Designing a minibinder for a glyoxalase-family protein

A phenylalanine sits on a loop of the target, flanked by two acidic residues. The target is a gammaproteobacterial protein of the glyoxalase/bleomycin resistance/dioxygenase family, and the binder is a helical chain of 72 residues. All structures and effects described here come from computation, with no experiment behind them.

Target sequence: MKPTAILIHVPNVAEGVVWYQQAFPQARAEYLPEFDFTLLHVGDFTIEVVQADEKVSEGKKGTVLYWQVKSLDAALEYLTSIGAKLYRGPMLIDGNNRMCQLEDPFGNLIGLKGQ

Starting binder: SMSLIDQTVEAVVDYDDEAAYEAFARFVKESGLSARAVIKQVKKRYKELTGKPTQDAGRQWYMLVMRYEAEH

A model of the two together, with the target as the first chain:
Amino acid sequence: MKPTAILIHVPNVAEGVVWYQQAFPQARAEYLPEFDFTLLHVGDFTIEVVQADEKVSEGKKGTVLYWQVKSLDAALEYLTSIGAKLYRGPMLIDGNNRMCQLEDPFGNLIGLKGQ
Amino acid sequence: SMSLIDQTVEAVVDYDDEAAYEAFARFVKESGLSARAVIKQVKKRYKELTGKPTQDAGRQWYMLVMRYEAEH
């Protein structure tokens, strides 16, 4: 099996896409005008921002995806400057590596791992 | 009875992926139009019926067409 995508459920898709483009500036945005749909490519992996509903919505329960970063402090400072909030950590895990979780502006969690 | 376009939109609004695809695929076959031409009509009707921006269901439009083109 190979991971291919994460779906991020948000209350407003247009706002969610804007924020996630800012949060992942290394992502290549591909706008598909036929569908009014934006794919955020991180290599072969996509971040896909979709409308939350009563069946599947934003939240802090369940799965958290972790992203590797070079400097945890730099990533944390940047993401909080654009509206994320520190939720858990940072905590030392292995050698010089640390982990933390941030809450995005919509109530989802983003994991970070790095030095 | 509801048209196949209206059935597609109603199923999209209800997040019923299989009902949406069934109605969508049937209309593509019956109309003789391409899936990409049909999705333009579905999106227009979605906006008319709901008053919501079509990007709210962007991934759903994408999956309807991609699934149809993969199966046909």

Each step edits the current lead, at first the starting binder, and is compared with it. Edited residues always belong to the binder, and the partners they contact belong to the target.

Step 1. Problem: Binder loop residue Y15 rests on target D53, while Q55 and V65 in helix 4 touch D36 and F35, respectively. Does Y15→I/Q55→R/V65→M strengthen, weaken or preserve binding? Solution: It weakens binding, by this estimate. I15 and M65 keep the same partners, and R55 adds A14 and hydrogen-bonds to D36 through its backbone. Binder K43 loses its salt bridge to D36, but no single cause can be assigned.

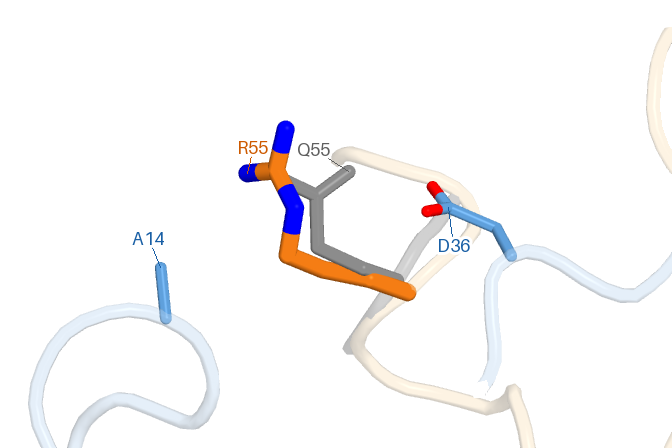
Q55→R beside target A14 and D36, with the old side chain gray, the new one orange and target residues blue. Each close-up shows one of several predicted models, with close polar atoms joined by dashes; some don't hold up in repeat predictions, and the text doesn't count them.

Step 2. Problem: R59, in helix 4, lies against target L7, F37 and V50 and forms a salt bridge with E48. Does R59→M bring about stronger binding? Solution: No, predicted binding weakens greatly, and no reliable bound arrangement emerges. Methionine is long and hydrophobic but uncharged, so the lost pairing with E48 is a likely cause.

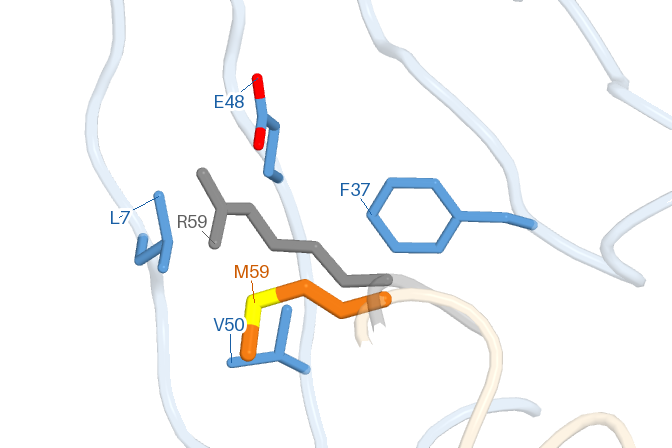
R59→M with target L7, F37, E48 and V50.

Step 3. Problem: I5, in helix 1, has no lasting target contact, Y15 touches D53, and Q55 touches D36. Can I5→E/Y15→R/Q55→S be regarded as beneficial? Solution: Yes, it is predicted to help, and all three edits enter the current lead. R15 forms a salt bridge with D53 and reaches Q51, the S55 backbone hydrogen-bonds to D36, and E5 stays clear of the target. The new charge pair plausibly contributes, though its effect is not isolated.

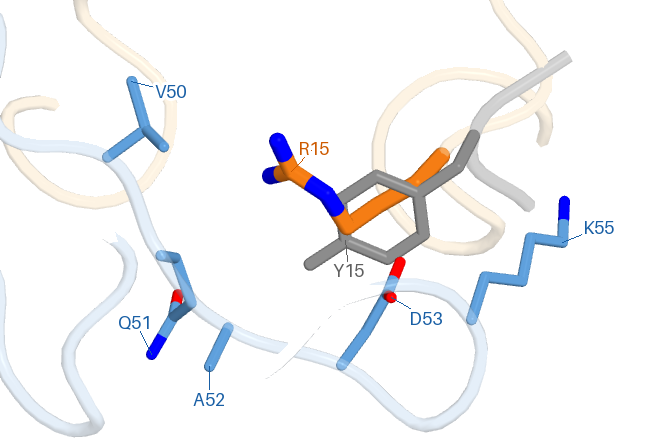
Y15→R with target V50, Q51, A52, D53 and K55.

Step 4. Problem: R59 still spans the target's hydrophobic strand residues and E48. What is the best estimate for R59→D: stronger, weaker or unchanged binding? Solution: Much weaker, by this estimate. D59 touches F37 and V50 but loses L7 and the salt bridge. Aspartate is probably too short, and its charge would repel E48.

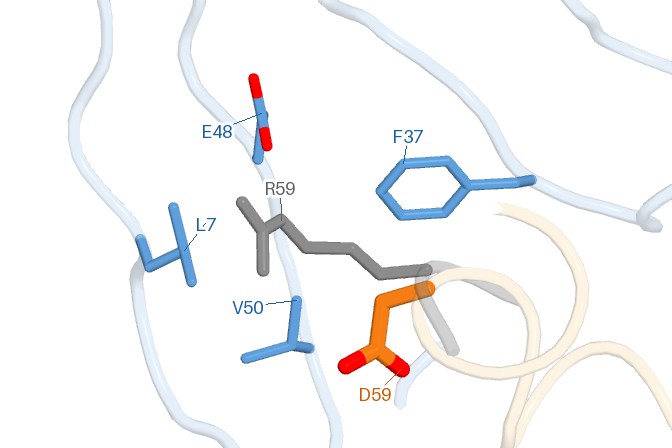
R59→D with target L7, F37, E48 and V50.

Step 5. Problem: R15 pairs with target D53, and the S55 backbone bonds to D36. K43, in helix 3, touches F35 and hydrogen-bonds to the E34 backbone. Does R15→L/K43→E/S55→K produce stronger binding? Solution: No, modelled binding weakens. K55 gains a salt bridge to D36, but L15 loses the one to D53 and E43 loses the bond to E34. Placing glutamate beside an acidic loop may add to the cost.

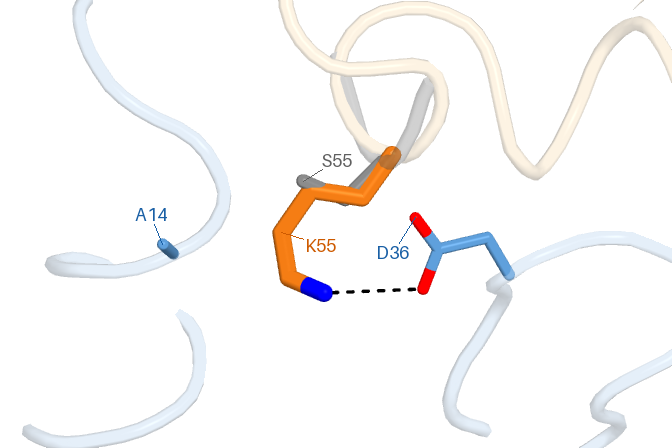
S55→K with target A14 and D36.

Step 6. Problem: R36, in helix 3, forms a salt bridge with target E34. In helix 4, D56 touches Q51, and Y62 lies against L32, F35 and F37. Is R36→Y/D56→Y/Y62→K beneficial? Solution: No, it is predicted to be highly detrimental. Y56 and K62 keep their partners, and Y36 touches E34 and F35 without the salt bridge. Losing both a charge pair and the ring at 62 could explain the drop.

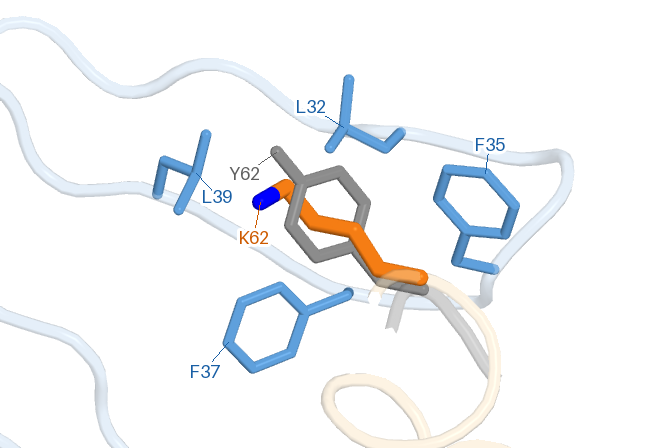
Y62→K with target L32, F35, F37 and L39.

Step 7. Problem: K43 bonds to the target's E34 backbone and touches F35. Would K43→R strengthen, weaken or preserve binding? Solution: It strengthens binding, by this estimate, and joins the current lead. R43 hydrogen-bonds to the backbones of both P33 and E34 and lies against E34 and F35. Its broad guanidinium group can likely bridge neighboring carbonyls better than lysine's amine.

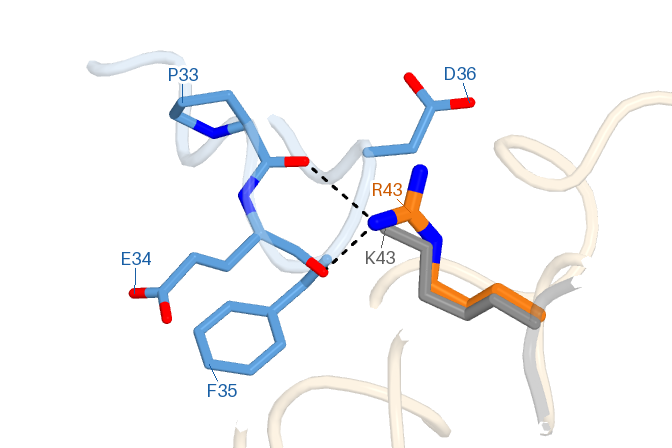
K43→R with target P33, E34, F35 and D36.

Step 8. Problem: Y62 covers target L32, F35 and F37. Does Y62→K alone bring about stronger binding? Solution: No, computed binding weakens. K62 reaches the same residues, but binder I39 loses touch with F35. A flexible, charged chain probably covers this hydrophobic patch less well than a ring.

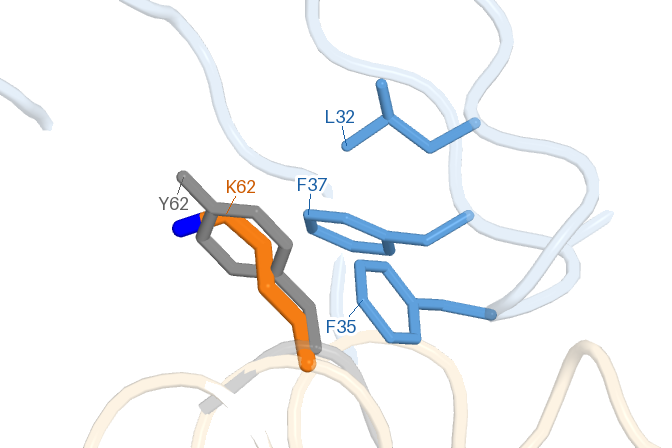
Y62→K with target L32, F35 and F37.

Step 9. Problem: R43 holds the target loop's backbone, S55 bonds to D36, and G58 in helix 4 only grazes F35, D36 and F37. Can R43→H/S55→E/G58→W be considered beneficial? Solution: No, it is expected to be very harmful, and the binder finds no dependable placement. Tryptophan may not fit at 58, and E55 may repel D36, but the causes cannot be separated.

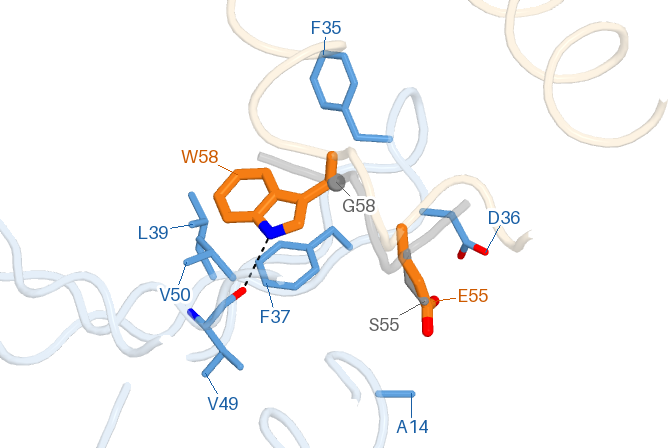
G58→W and S55→E with target A14, F35, D36, F37, L39, V49 and V50.

Step 10. Problem: The backbone of D14, in helix 1, bonds to target K55, R15 pairs with D53, and R43 bonds to P33 and E34. How does binding respond to D14→F/R15→G/R43→K? Solution: It weakens, by this estimate. F14 only brushes K55, and G15 takes over that backbone bond while losing D53. K43 gives up P33. Reversing step 7 probably explains part of the loss.

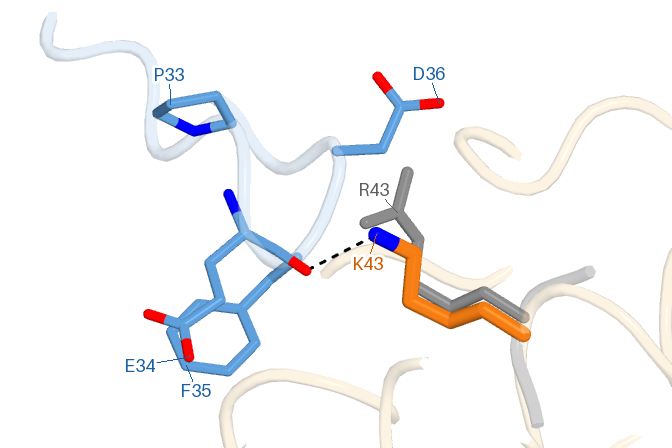
R43→K with target P33, E34, F35 and D36.

Step 11. Problem: G58 sits just off target F35, D36 and F37. Does G58→A give stronger binding? Solution: No, predicted binding weakens. A58 does contact F37, but even a methyl group may keep helix 4 from settling closely against the target.

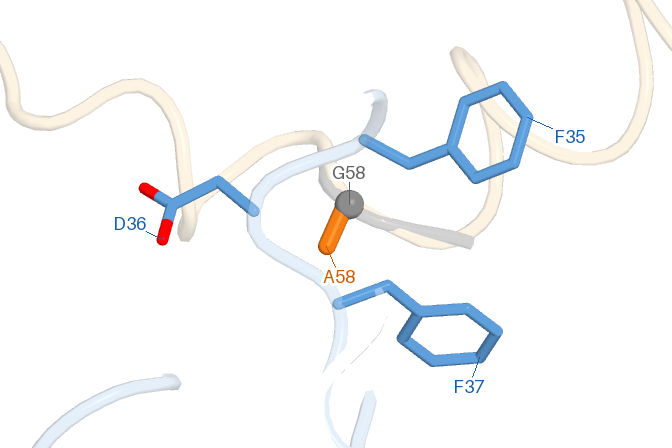
G58→A with target F35, D36 and F37.

Step 12. Problem: W61, in helix 4, rests on target F35. Does W61→Q benefit engagement of the target? Solution: No, it is predicted to be detrimental. Q61 still touches F35 and adds a hydrogen bond to its backbone, while binder R43 loses contact with F35. The new bond apparently cannot replace a broad aromatic surface.

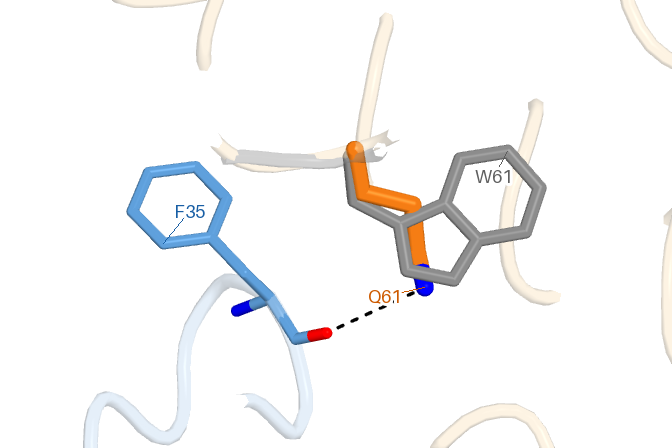
W61→Q with target F35.

Step 13. Problem: T54, in helix 4, hydrogen-bonds to target D36. Is T54→Y likely to strengthen, weaken or preserve binding? Solution: It weakens binding sharply, by this estimate. Y54 loses the bond and scarcely meets D36, and binder I39 slips off F35. Tyrosine's hydroxyl probably sits too far from the backbone to substitute for threonine's.

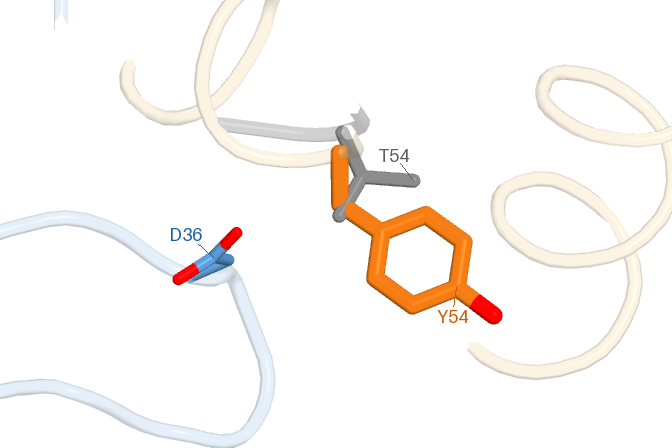
T54→Y with target D36.

Step 14. Problem: R36 pairs with target E34, G58 skims F35, D36 and F37, and V65 touches F35. Does R36→W/G58→E/V65→A bring about stronger binding? Solution: No, modelled binding is far weaker, with no trustworthy complex. A lost salt bridge, a crowded acid near D36 and thinner cover for F35 are all possible reasons.

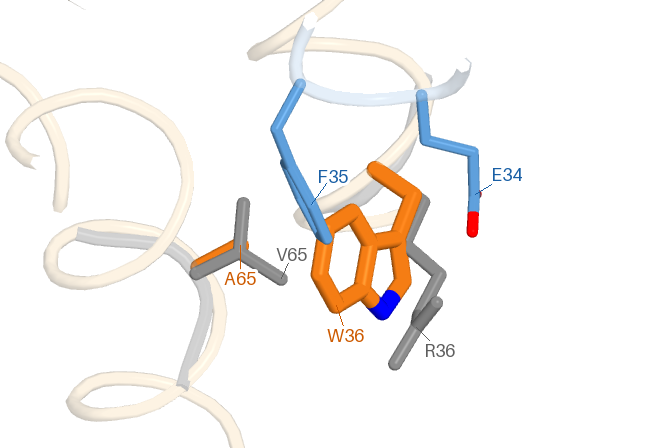
R36→W and V65→A, laid onto the current lead's pose, with target E34 and F35.

Step 15. Problem: R36 pairs with target E34, R59 pairs with E48 across L7, F37 and V50, and W61 touches F35. Can R36→M/R59→K/W61→Y be regarded as beneficial? Solution: No, it is computed to be strongly detrimental. K59 and Y61 retain their partners, including the E48 salt bridge. M36 loses its charge pair, and binder M66 leaves F35. These changes do not clearly account for so large a drop.

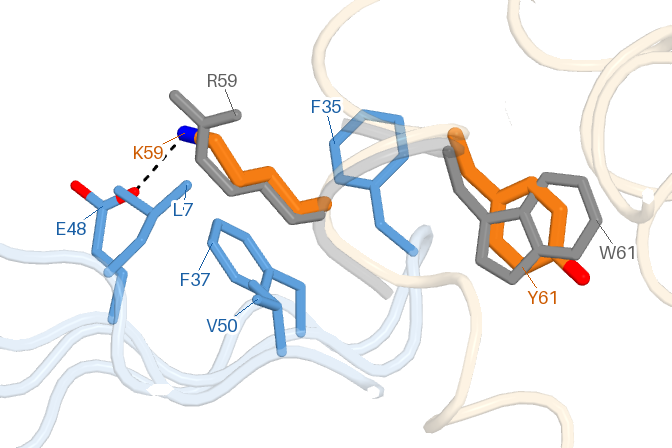
R59→K and W61→Y with target L7, F35, F37, E48 and V50.

Step 16. Problem: R15 pairs with target D53, R43 bonds to the P33 and E34 backbones, and D56 touches Q51. Does R15→Q/R43→I/D56→E strengthen, weaken or preserve binding? Solution: It roughly preserves binding, by this estimate, and the current lead stays. I43 makes only faint contact with the loop, and E56 keeps Q51. Q15 hydrogen-bonds to D53 and, through its backbone, to K55, which may offset the losses.

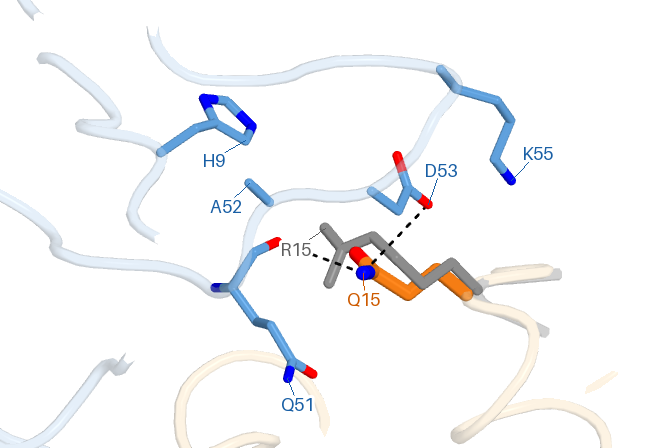
R15→Q with target H9, Q51, A52, D53 and K55.

Step 17. Problem: R43 grips the target loop, D56 touches Q51, and Y62 covers L32, F35 and F37. Does R43→F/D56→E/Y62→W yield stronger binding? Solution: No, predicted binding weakens. F43 touches E34 and F35 without hydrogen bonds, E56 keeps Q51, and W62 extends to L39. Binder I39 loses F35, suggesting that the larger rings may disturb the fit.

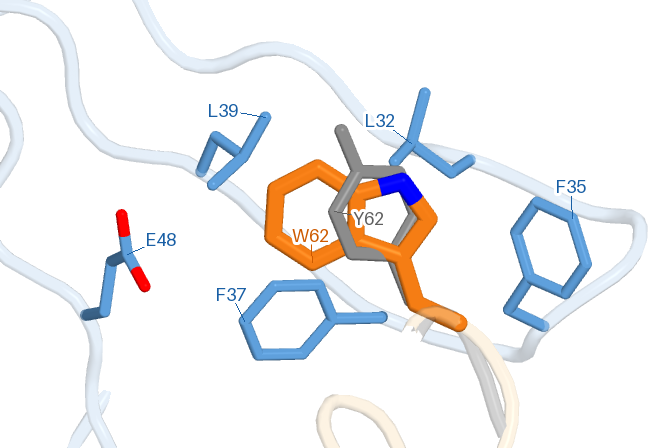
Y62→W with target L32, F35, F37, L39 and E48.

The best design is the lead from step 7, carrying I5→E/Y15→R/K43→R/Q55→S. It is predicted to bind far better than the start, with a confidently modelled interface.

Final binder: SMSLEDQTVEAVVDRDDEAAYEAFARFVKESGLSARAVIKQVRKRYKELTGKPTSDAGRQWYMLVMRYEAEH

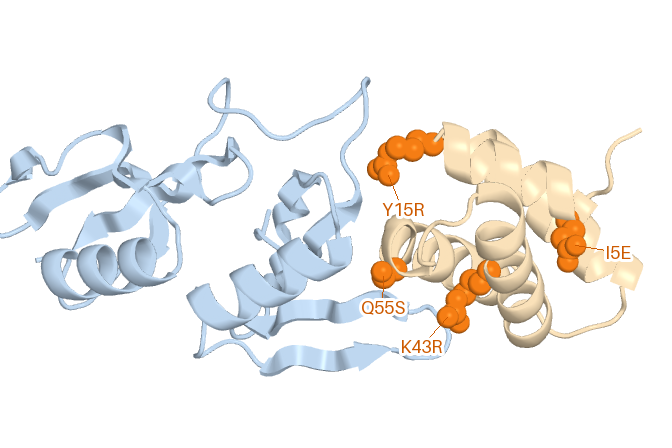
The final complex, with the target pale blue, the binder pale orange and side chains that differ from the start as orange spheres.

The predictions favor a binder that surrounds target F35 with hydrophobic side chains, here I39, W61, Y62, V65 and M66. Aromatic rings are preferred to polar replacements at 61 and 62. Position 59 favors arginine, which crosses target L7, F37 and V50 to reach E48. Position 54 favors a short hydrogen-bond donor for target D36, and 58 favors glycine.

Around the edge, the predictions favor partners for the target's acids and backbone. Arginine at 43 outperforms lysine, and arginine at 15 pairs with target D53, although a variant replacing both holds level. R36 pairs with target E34, and every variant lacking it fares much worse, though always alongside other edits. Avoid removing the positive charge at 59, adding bulk at 54 or 58, or trading the aromatic cover of target F35 for an extra hydrogen bond.